# Designing a minibinder against SlyA

The target is the transcriptional regulator SlyA from Eubacteriales, or possibly one domain of it.

Target sequence: MNFTFHYLLMANHLMLQKQLFNNIKDLKLTLGQPKVLDYLRENNGAMQKDIAKGCHIEPASLSTILNGMEKNGFITRNTDKQSRRNINIFMTEKGKKICEQIKQEFIEIESKALLHFSKEEIEQLTEYMMKIYNNLEERS

Starting binder, 64 residues: HSESDEESSAEDEALIRQLFAEISALFDRLDNGDGSLSYEEIEEIFDEMERLFDEIKEIWEANQ

Structure prediction before any mutation:
Amino acid sequence: MNFTFHYLLMANHLMLQKQLFNNIKDLKLTLGQPKVLDYLRENNGAMQKDIAKGCHIEPASLSTILNGMEKNGFITRNTDKQSRRNINIFMTEKGKKICEQIKQEFIEIESKALLHFSKEEIEQLTEYMMKIYNNLEERS
Amino acid sequence: HSESDEESSAEDEALIRQLFAEISALFDRLDNGDGSLSYEEIEEIFDEMERLFDEIKEIWEANQ
């Protein structure tokens, strides 16, 4: 086997993304919407600028994603007439239900990817992934 | 040891790097898509990435 770390990282990411897309397309979601819903699960009422930062989504792309989510009834915007910069994004009850369905899809996808791993092996893998994350996050 | 063998290996490495860059750009389109990508367009992006990964794999298999 001659697969490099880089190849495996990107190929595994592709396969997970494709599986997620296949599982959620019947829910009328785009790939960007699950990211936003997951962020709002822990940050309900966040400002749009903070969602863009937290999800690593370009602001123009996020604006379009939020428009689609609002049209589908997953979120509402609470804008103060005195400040257009103060746009807070809230999940609706429909949004919360979809967010839970997406979470279950992630659990299922991860279970398939981690099939035949022991709990100890998963913990070790997570520790290795955290080391990589920390190395890449260190800027110098 | 032939220079043609060394040049061929260097060319393969450069091609692999280019293929990874193309794959990365396709991931960026999916991650930064504005929600206007149709499901067909998304499927086409996945298919293109799979072709690029297969090309990298073929280069590695040929170098074994």

On the target, the site follows a helical stretch from His6 to Lys25, flanked by Met1, Phe3 and Thr4 and by the loop from Lys28 to Leu31. It also takes in Gly32, Ser61, Thr64 and Ile65. The binder meets it with two helices and their connecting loop.

All structures and outcomes here come from computation, not experiment. Each mutant is made from the best design so far and compared with it.

## 1. What happens on changing phenylalanine 27 to tryptophan?

Result: Predicted binding is about the same, so Phe27 stays. In the binder's first helix, Phe27 lies against the target's Met10, His13 and Leu14. The larger tryptophan keeps the last two and trades Met10 for Gln17, suggesting that either aromatic ring can cover this patch.

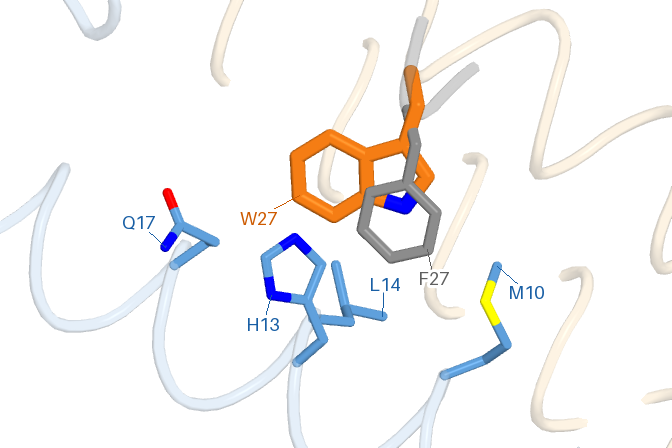
Phenylalanine 27 to tryptophan beside Met10, His13, Leu14 and Gln17, with the old side chain gray, the new one orange and target residues blue. These views use one predicted model apiece and draw its polar contacts as dashes; the text goes by what most predictions agree on, which may be fewer bonds.

## 2. What does changing phenylalanine 46 to methionine do?

Result: This mutant is predicted to bind better and becomes the best design so far. Both side chains reach from the second helix to the target's Leu14, Gln17, Lys18 and Phe21. Flexible methionine may fit among them more easily than a rigid ring. The binder's Asp47 also gains a salt bridge to target Lys18, and its Asp34 gains contacts with target Thr30 and Ile65.

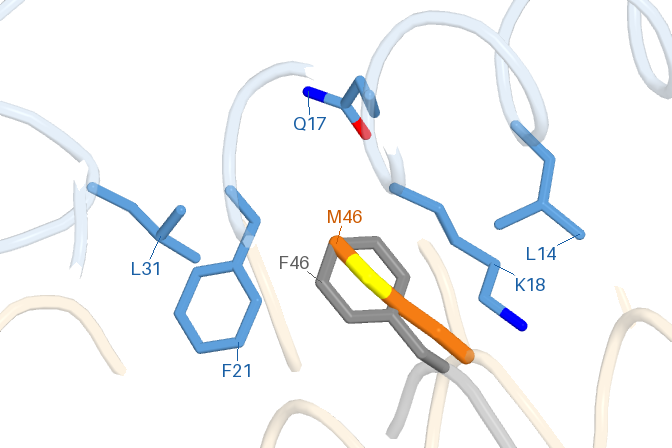
Phenylalanine 46 to methionine, with the target's Leu14, Gln17, Lys18 and Phe21.

## 3. How does aspartate 34 to leucine fare?

Result: No real difference in binding is expected, and Asp34 is kept. From the binder's loop, it hydrogen-bonds to the target's Thr30 and the backbone of Leu31 and Gly32, and touches Ile65. Leucine simply rests against Leu31, while the binder's Tyr39 picks up Thr30. New nonpolar contact may offset the lost hydrogen bonds.

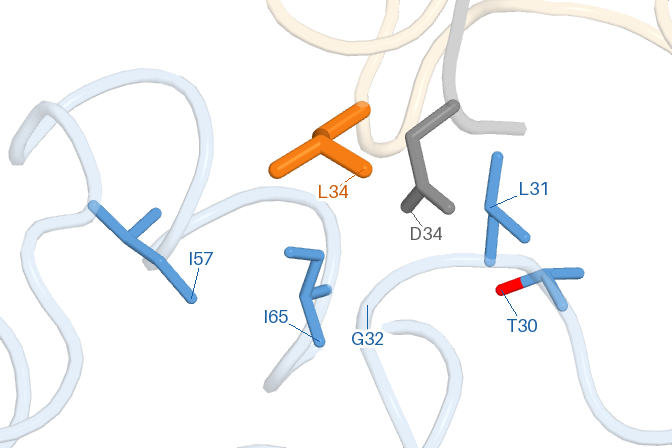
Aspartate 34 to leucine, near the target's Thr30, Leu31, Gly32 and Ile65.

## 4. What about phenylalanine 20 to threonine, aspartate 34 to phenylalanine and phenylalanine 53 to histidine?

Result: The trio is expected to hurt badly and is dropped. No reliable bound arrangement emerges, so the new contacts are unknown. The binder's Phe20 had covered target His6, Tyr7 and Met10, and its Phe53 had covered Tyr7, Met10, Ala11 and Leu14. Smaller, more polar replacements probably serve this oily surface poorly, though the bulky ring in the loop could also be responsible.

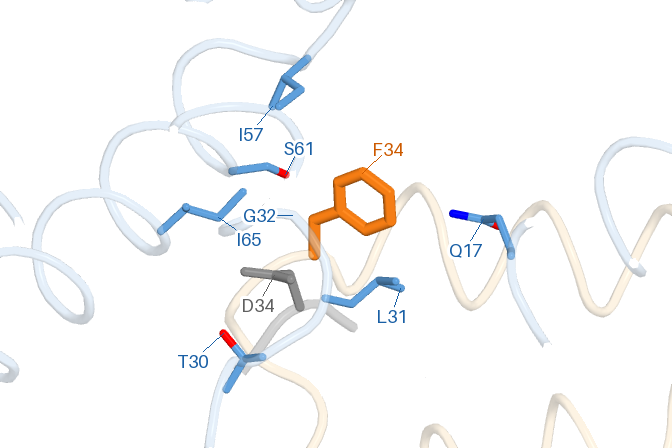
Aspartate 34 to phenylalanine, near the target's Thr30, Leu31, Gly32 and Ile65.

## 5. What follows from changing phenylalanine 27 to threonine?

Result: The mutant is predicted to bind worse, so Phe27 remains. Threonine only grazes the target's Met10 and His13 and no longer reaches Leu14. Since tryptophan is tolerated here, the position seems to need a large side chain to span the gap from the first helix.

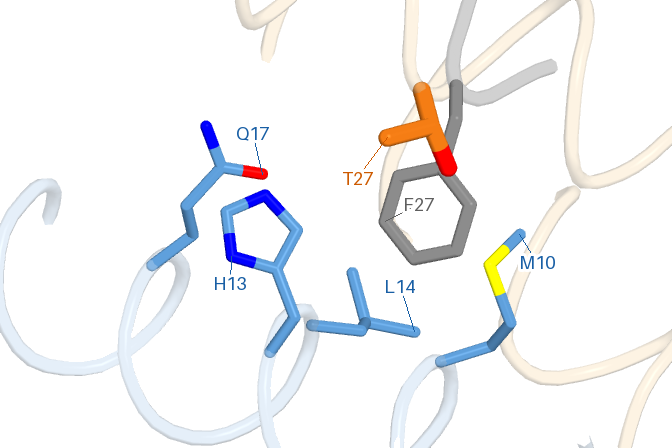
Phenylalanine 27 to threonine, facing the target's Met10, His13 and Leu14.

## 6. How do tyrosine 39 to arginine and glutamate 43 to aspartate work together?

Result: Predicted binding is far worse, and neither change is kept. The mutant has no dependable placement on the target. In the second helix, Tyr39 had leaned on target Phe21 and Lys25 and hydrogen-bonded to the Leu29 backbone, while Glu43 touched Phe21 and formed a salt bridge with Lys25. Arginine brings positive charge near that lysine, and the shorter aspartate may not reach it. Either could contribute.

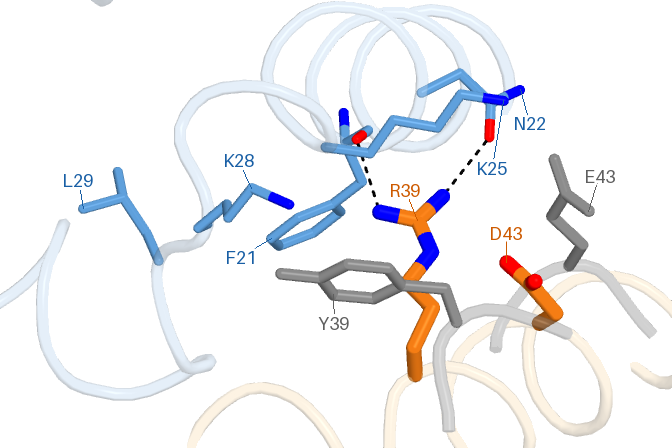
Tyrosine 39 to arginine and glutamate 43 to aspartate, by the target's Phe21, Lys25 and Leu29.

## 7. What is the effect of glycine 35 to arginine?

Result: This change is expected to hurt and is set aside. Gly35, in the binder's loop, only brushes target Thr30, and arginine finds no lasting partner. The neighboring Asp34 loses its contacts with target Thr30 and Ile65. Glycine allows backbone angles that other residues resist, so the loop's shape may depend on it.

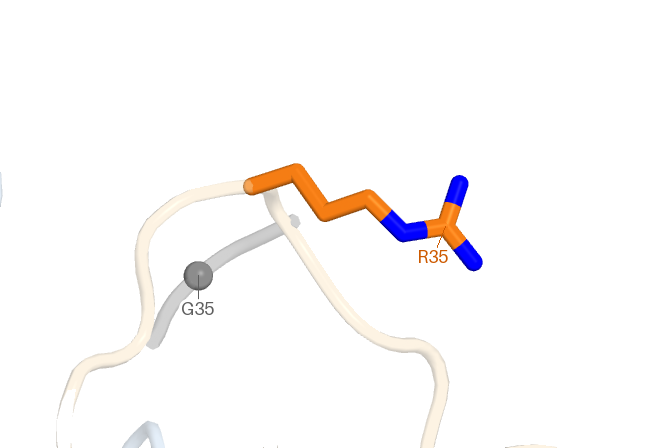
Glycine 35 to arginine, with the old binder laid onto the new pose and no target residue close enough to draw.

## 8. What comes of leucine 30 to phenylalanine with glutamate 61 to tryptophan?

Result: The pair is predicted to bind much worse and is discarded. The complex cannot be modelled with confidence. Leu30, in the binder's first helix, had touched target Leu31, and Glu61, late in the second, had touched target Met1. Both replacements add bulk and might crowd the interface or the binder's own fold, but their effects cannot be separated.

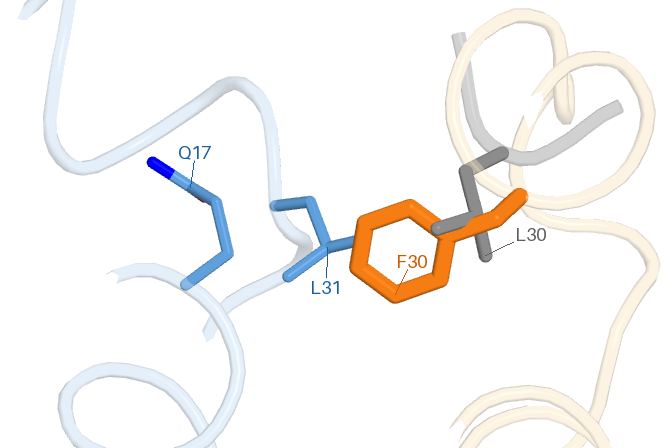
Leucine 30 to phenylalanine, beside the target's Gln17 and Leu31.

## 9. What about phenylalanine 27 to lysine, glutamate 43 to methionine and methionine 46 to leucine?

Result: Together they are expected to hurt, so none is adopted. The binder's Lys27 makes no consistent contact where the ring had covered target Met10, His13 and Leu14. Its Met43 cannot form the salt bridge to target Lys25, and its Leu46 keeps Leu14 and Lys18 but loses Gln17 and Phe21. The interface thins at all three positions, leaving no single culprit.

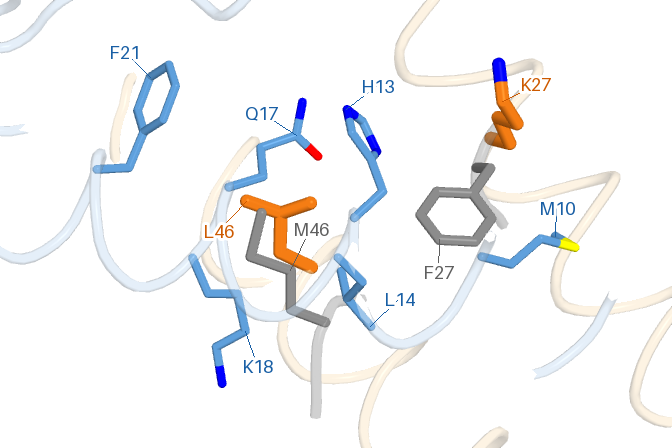
Methionine 46 to leucine and phenylalanine 27 to lysine, along the target's Met10, His13, Leu14, Gln17, Lys18 and Phe21.

## 10. What does glutamate 61 to glycine do?

Result: Predicted binding is essentially unchanged, and Glu61 stays. Glycine gives up most of the contact with target Met1, which appears to matter little. The binder's Asp34 again loses target Thr30 and Ile65, so that loss alone is unlikely to explain the outcome of mutant 7.

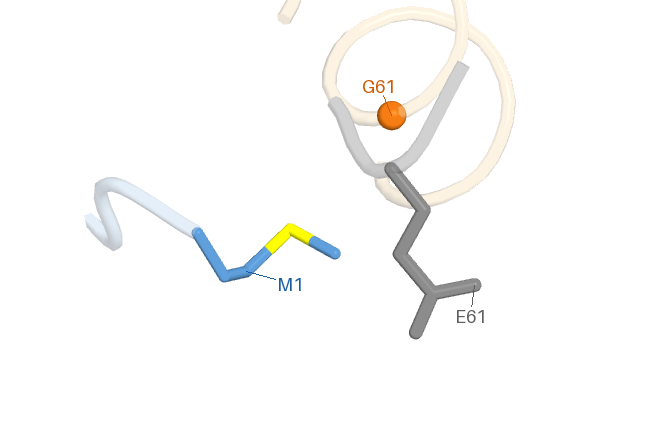
Glutamate 61 to glycine, next to the target's Met1.

## 11. How do tyrosine 39 to phenylalanine and phenylalanine 53 to tyrosine fare?

Result: This mutant is predicted to bind far worse and is not kept. Without its hydroxyl, binder residue 39 loses the hydrogen bond to the target's Leu29 backbone and shifts from Phe21 and Lys25 to Lys28, Leu29 and Thr30. With an added hydroxyl, residue 53 keeps target Ala11 and Leu14 but loses Tyr7 and Met10. Removing a paired polar group and adding one to an oily patch could each be costly.

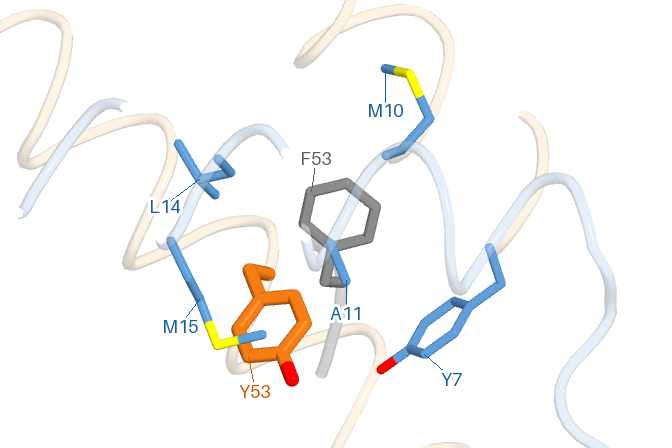
Phenylalanine 53 to tyrosine, among the target's Tyr7, Met10, Ala11 and Leu14.

## 12. What about isoleucine 42 to valine, methionine 46 to glutamine and glutamate 61 to aspartate?

Result: The combination is expected to help, and all three changes enter the best design so far. On the second helix, Val42 still touches target Phe21, while Asp61 only skims Met1. Gln46 gives up Phe21 but stays against Leu14 and Lys18, and its amide hydrogen-bonds to target Gln17. That bond is a plausible cause, though this mutant alone cannot assign credit.

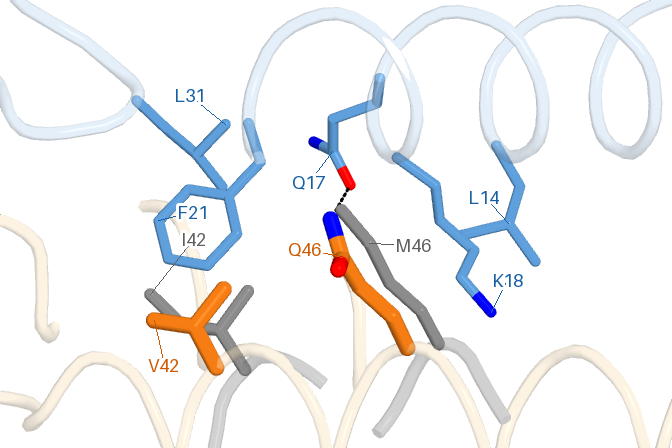
Methionine 46 to glutamine and isoleucine 42 to valine, with the target's Leu14, Gln17, Lys18 and Phe21.

## 13. What happens on changing glutamine 46 back to methionine?

Result: The reversal is predicted to bind worse, so Gln46 stays. Methionine regains target Phe21 but cannot hydrogen-bond to Gln17, and the binder's Lys57 loses target Tyr7. This single change isolates glutamine's benefit. The spot, part oily and part polar, seems to favor a slim, flexible side chain with a hydrogen-bonding tip.

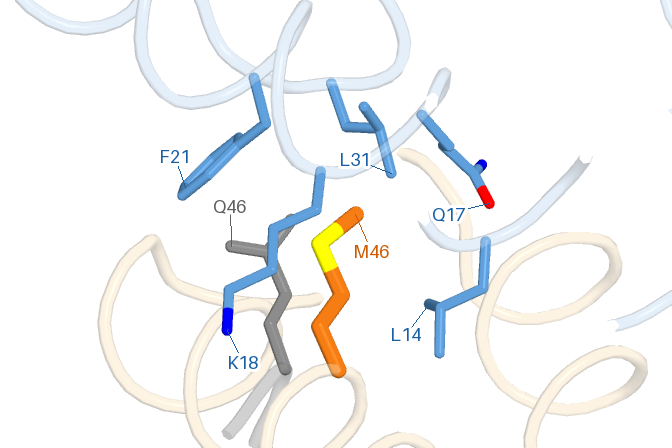
Glutamine 46 to methionine, facing the target's Leu14, Gln17, Lys18 and Phe21.

## 14. What follows from glutamate 50 to valine, tryptophan 60 to arginine and aspartate 61 to threonine?

Result: Binding is expected to stay about level, and the changes are not carried forward. Along the second helix, Val50 touches target Lys18 without the former salt bridge. Trp60 had nestled against target Phe3, Thr4 and Tyr7, whereas arginine only grazes Met1, Thr4 and Tyr7. Thr61 sits more firmly on Met1. The contacts do not explain why these losses cost so little.

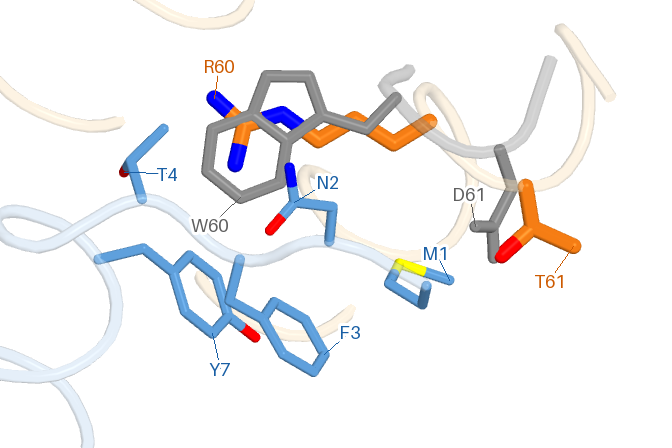
Tryptophan 60 to arginine and aspartate 61 to threonine, near the target's Met1, Phe3, Thr4 and Tyr7.

## 15. How does glutamine 46 to methionine fare with tryptophan 60 to threonine?

Result: The pair is expected to hurt greatly and is dropped. The binder's Met46 again lacks the hydrogen bond to target Gln17, and its Thr60 reaches only Met1, leaving Phe3, Thr4 and Tyr7. In the loop, Asp34 loses target Leu31, Gly32 and Ile65. The decline exceeds that from methionine alone, which suggests that a small residue at 60 adds its own cost.

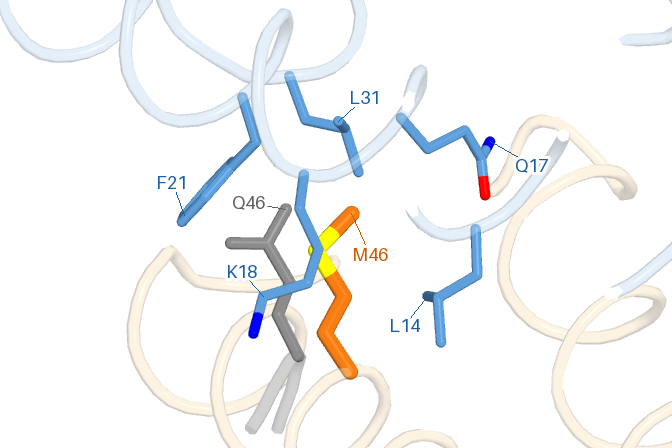
Glutamine 46 to methionine, with the target's Leu14, Gln17, Lys18 and Phe21.

## 16. What about phenylalanine 20 to tyrosine, valine 42 to leucine and aspartate 61 to tyrosine?

Result: A much weaker interaction is predicted, and the best design so far stands. The direct contacts do not explain it: the binder's Tyr20 keeps target His6, Tyr7 and Met10, its Leu42 adds Leu31 to Phe21, and its Tyr61 rests on Met1. However, binder Asp34 loses Ile65 and its hydrogen bonds to the target backbone, so the added bulk may shift how the binder sits.

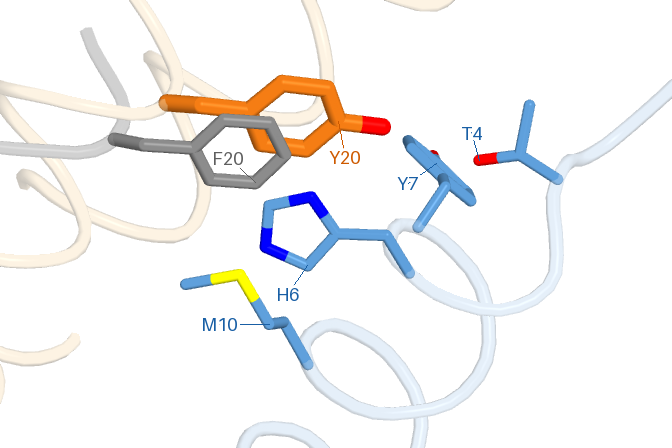
Phenylalanine 20 to tyrosine, beside the target's His6, Tyr7 and Met10.

## 17. What do glutamine 46 to phenylalanine and tryptophan 60 to isoleucine do?

Result: This mutant is predicted to bind far worse, so both changes are dropped. The binder's Phe46 touches target Leu14, Gln17, Lys18 and Phe21 but offers no hydrogen bond. Its Ile60 retains only Phe3, and Asp34 again loses target Leu31, Gly32 and Ile65. The pattern resembles mutant 15, although the share of each change is unknown.

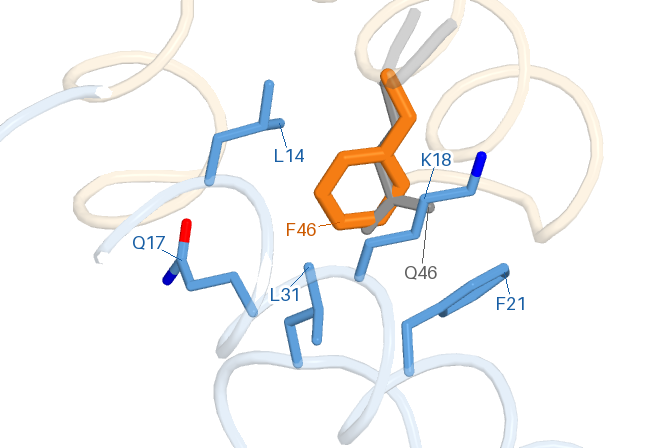
Glutamine 46 to phenylalanine, among the target's Leu14, Gln17, Lys18 and Phe21.

## 18. What comes of serine 36 to isoleucine with phenylalanine 53 to leucine?

Result: The pair is predicted to bind better, and both changes are kept. In the binder's loop, Ser36 had no regular partner, whereas isoleucine reaches target Thr64. On the second helix, Leu53 gives up target Met10 and a backbone hydrogen bond to Tyr7, but still sits against Tyr7, Ala11 and Leu14. Unlike histidine and tyrosine, it keeps the position wholly nonpolar. The gain could come from either change or both.

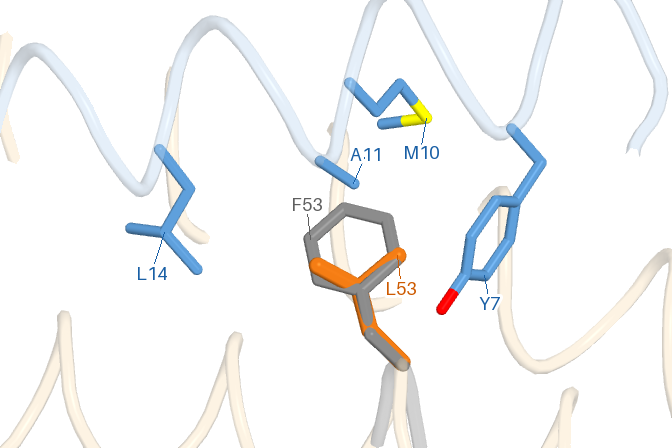
Phenylalanine 53 to leucine, with the target's Tyr7, Met10, Ala11 and Leu14.

## Which design is best overall?

Mutant 18 is predicted to bind far better than the starting binder, with a confidently modelled interface. It differs from the start at Ile36, Val42, Gln46, Leu53 and Asp61.

Final sequence: HSESDEESSAEDEALIRQLFAEISALFDRLDNGDGILSYEEVEEIQDEMERLLDEIKEIWDANQ

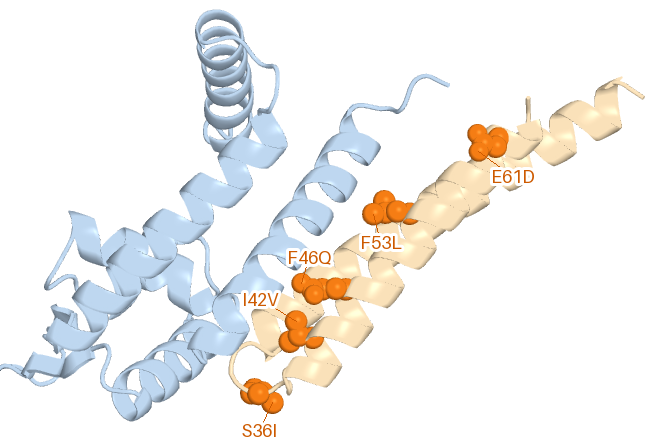
The whole final complex, with the target pale blue, the binder pale orange and side chains that differ from the start as orange spheres.

## What does this target want from a binder?

The predictions favor nonpolar cover for the target's Tyr7, Met10, Ala11 and Leu14, supplied by the binder's Phe20, Ile23, Phe27, Met49, Leu53 and Ile56. Position 27 does best with a large aromatic ring. Trp60 covers the target's N-terminal end, and although arginine passes there in one combination, shorter replacements appear only in poor mutants.

Further along, the predictions favor matched polar groups. The clearest case is binder position 46, opposite target Gln17, where glutamine outdoes methionine and methionine outdoes phenylalanine. The best design also keeps Tyr39 bonded to the target's Leu29 backbone, Glu43 paired with target Lys25, and Asp47 and Glu50 paired with target Lys18, though none is tested alone. In the binder's loop, the favored arrangement is Gly35 followed by Ile36 against target Thr64. Position 34 accepts aspartate or leucine, and position 61 needs little side chain.

The predictions argue against threonine at binder position 27 and arginine at 35. Less certainly, because the changes come in groups, they discourage polar groups at 20 and 53, replacing Tyr39, and extra bulk at 30 and 42.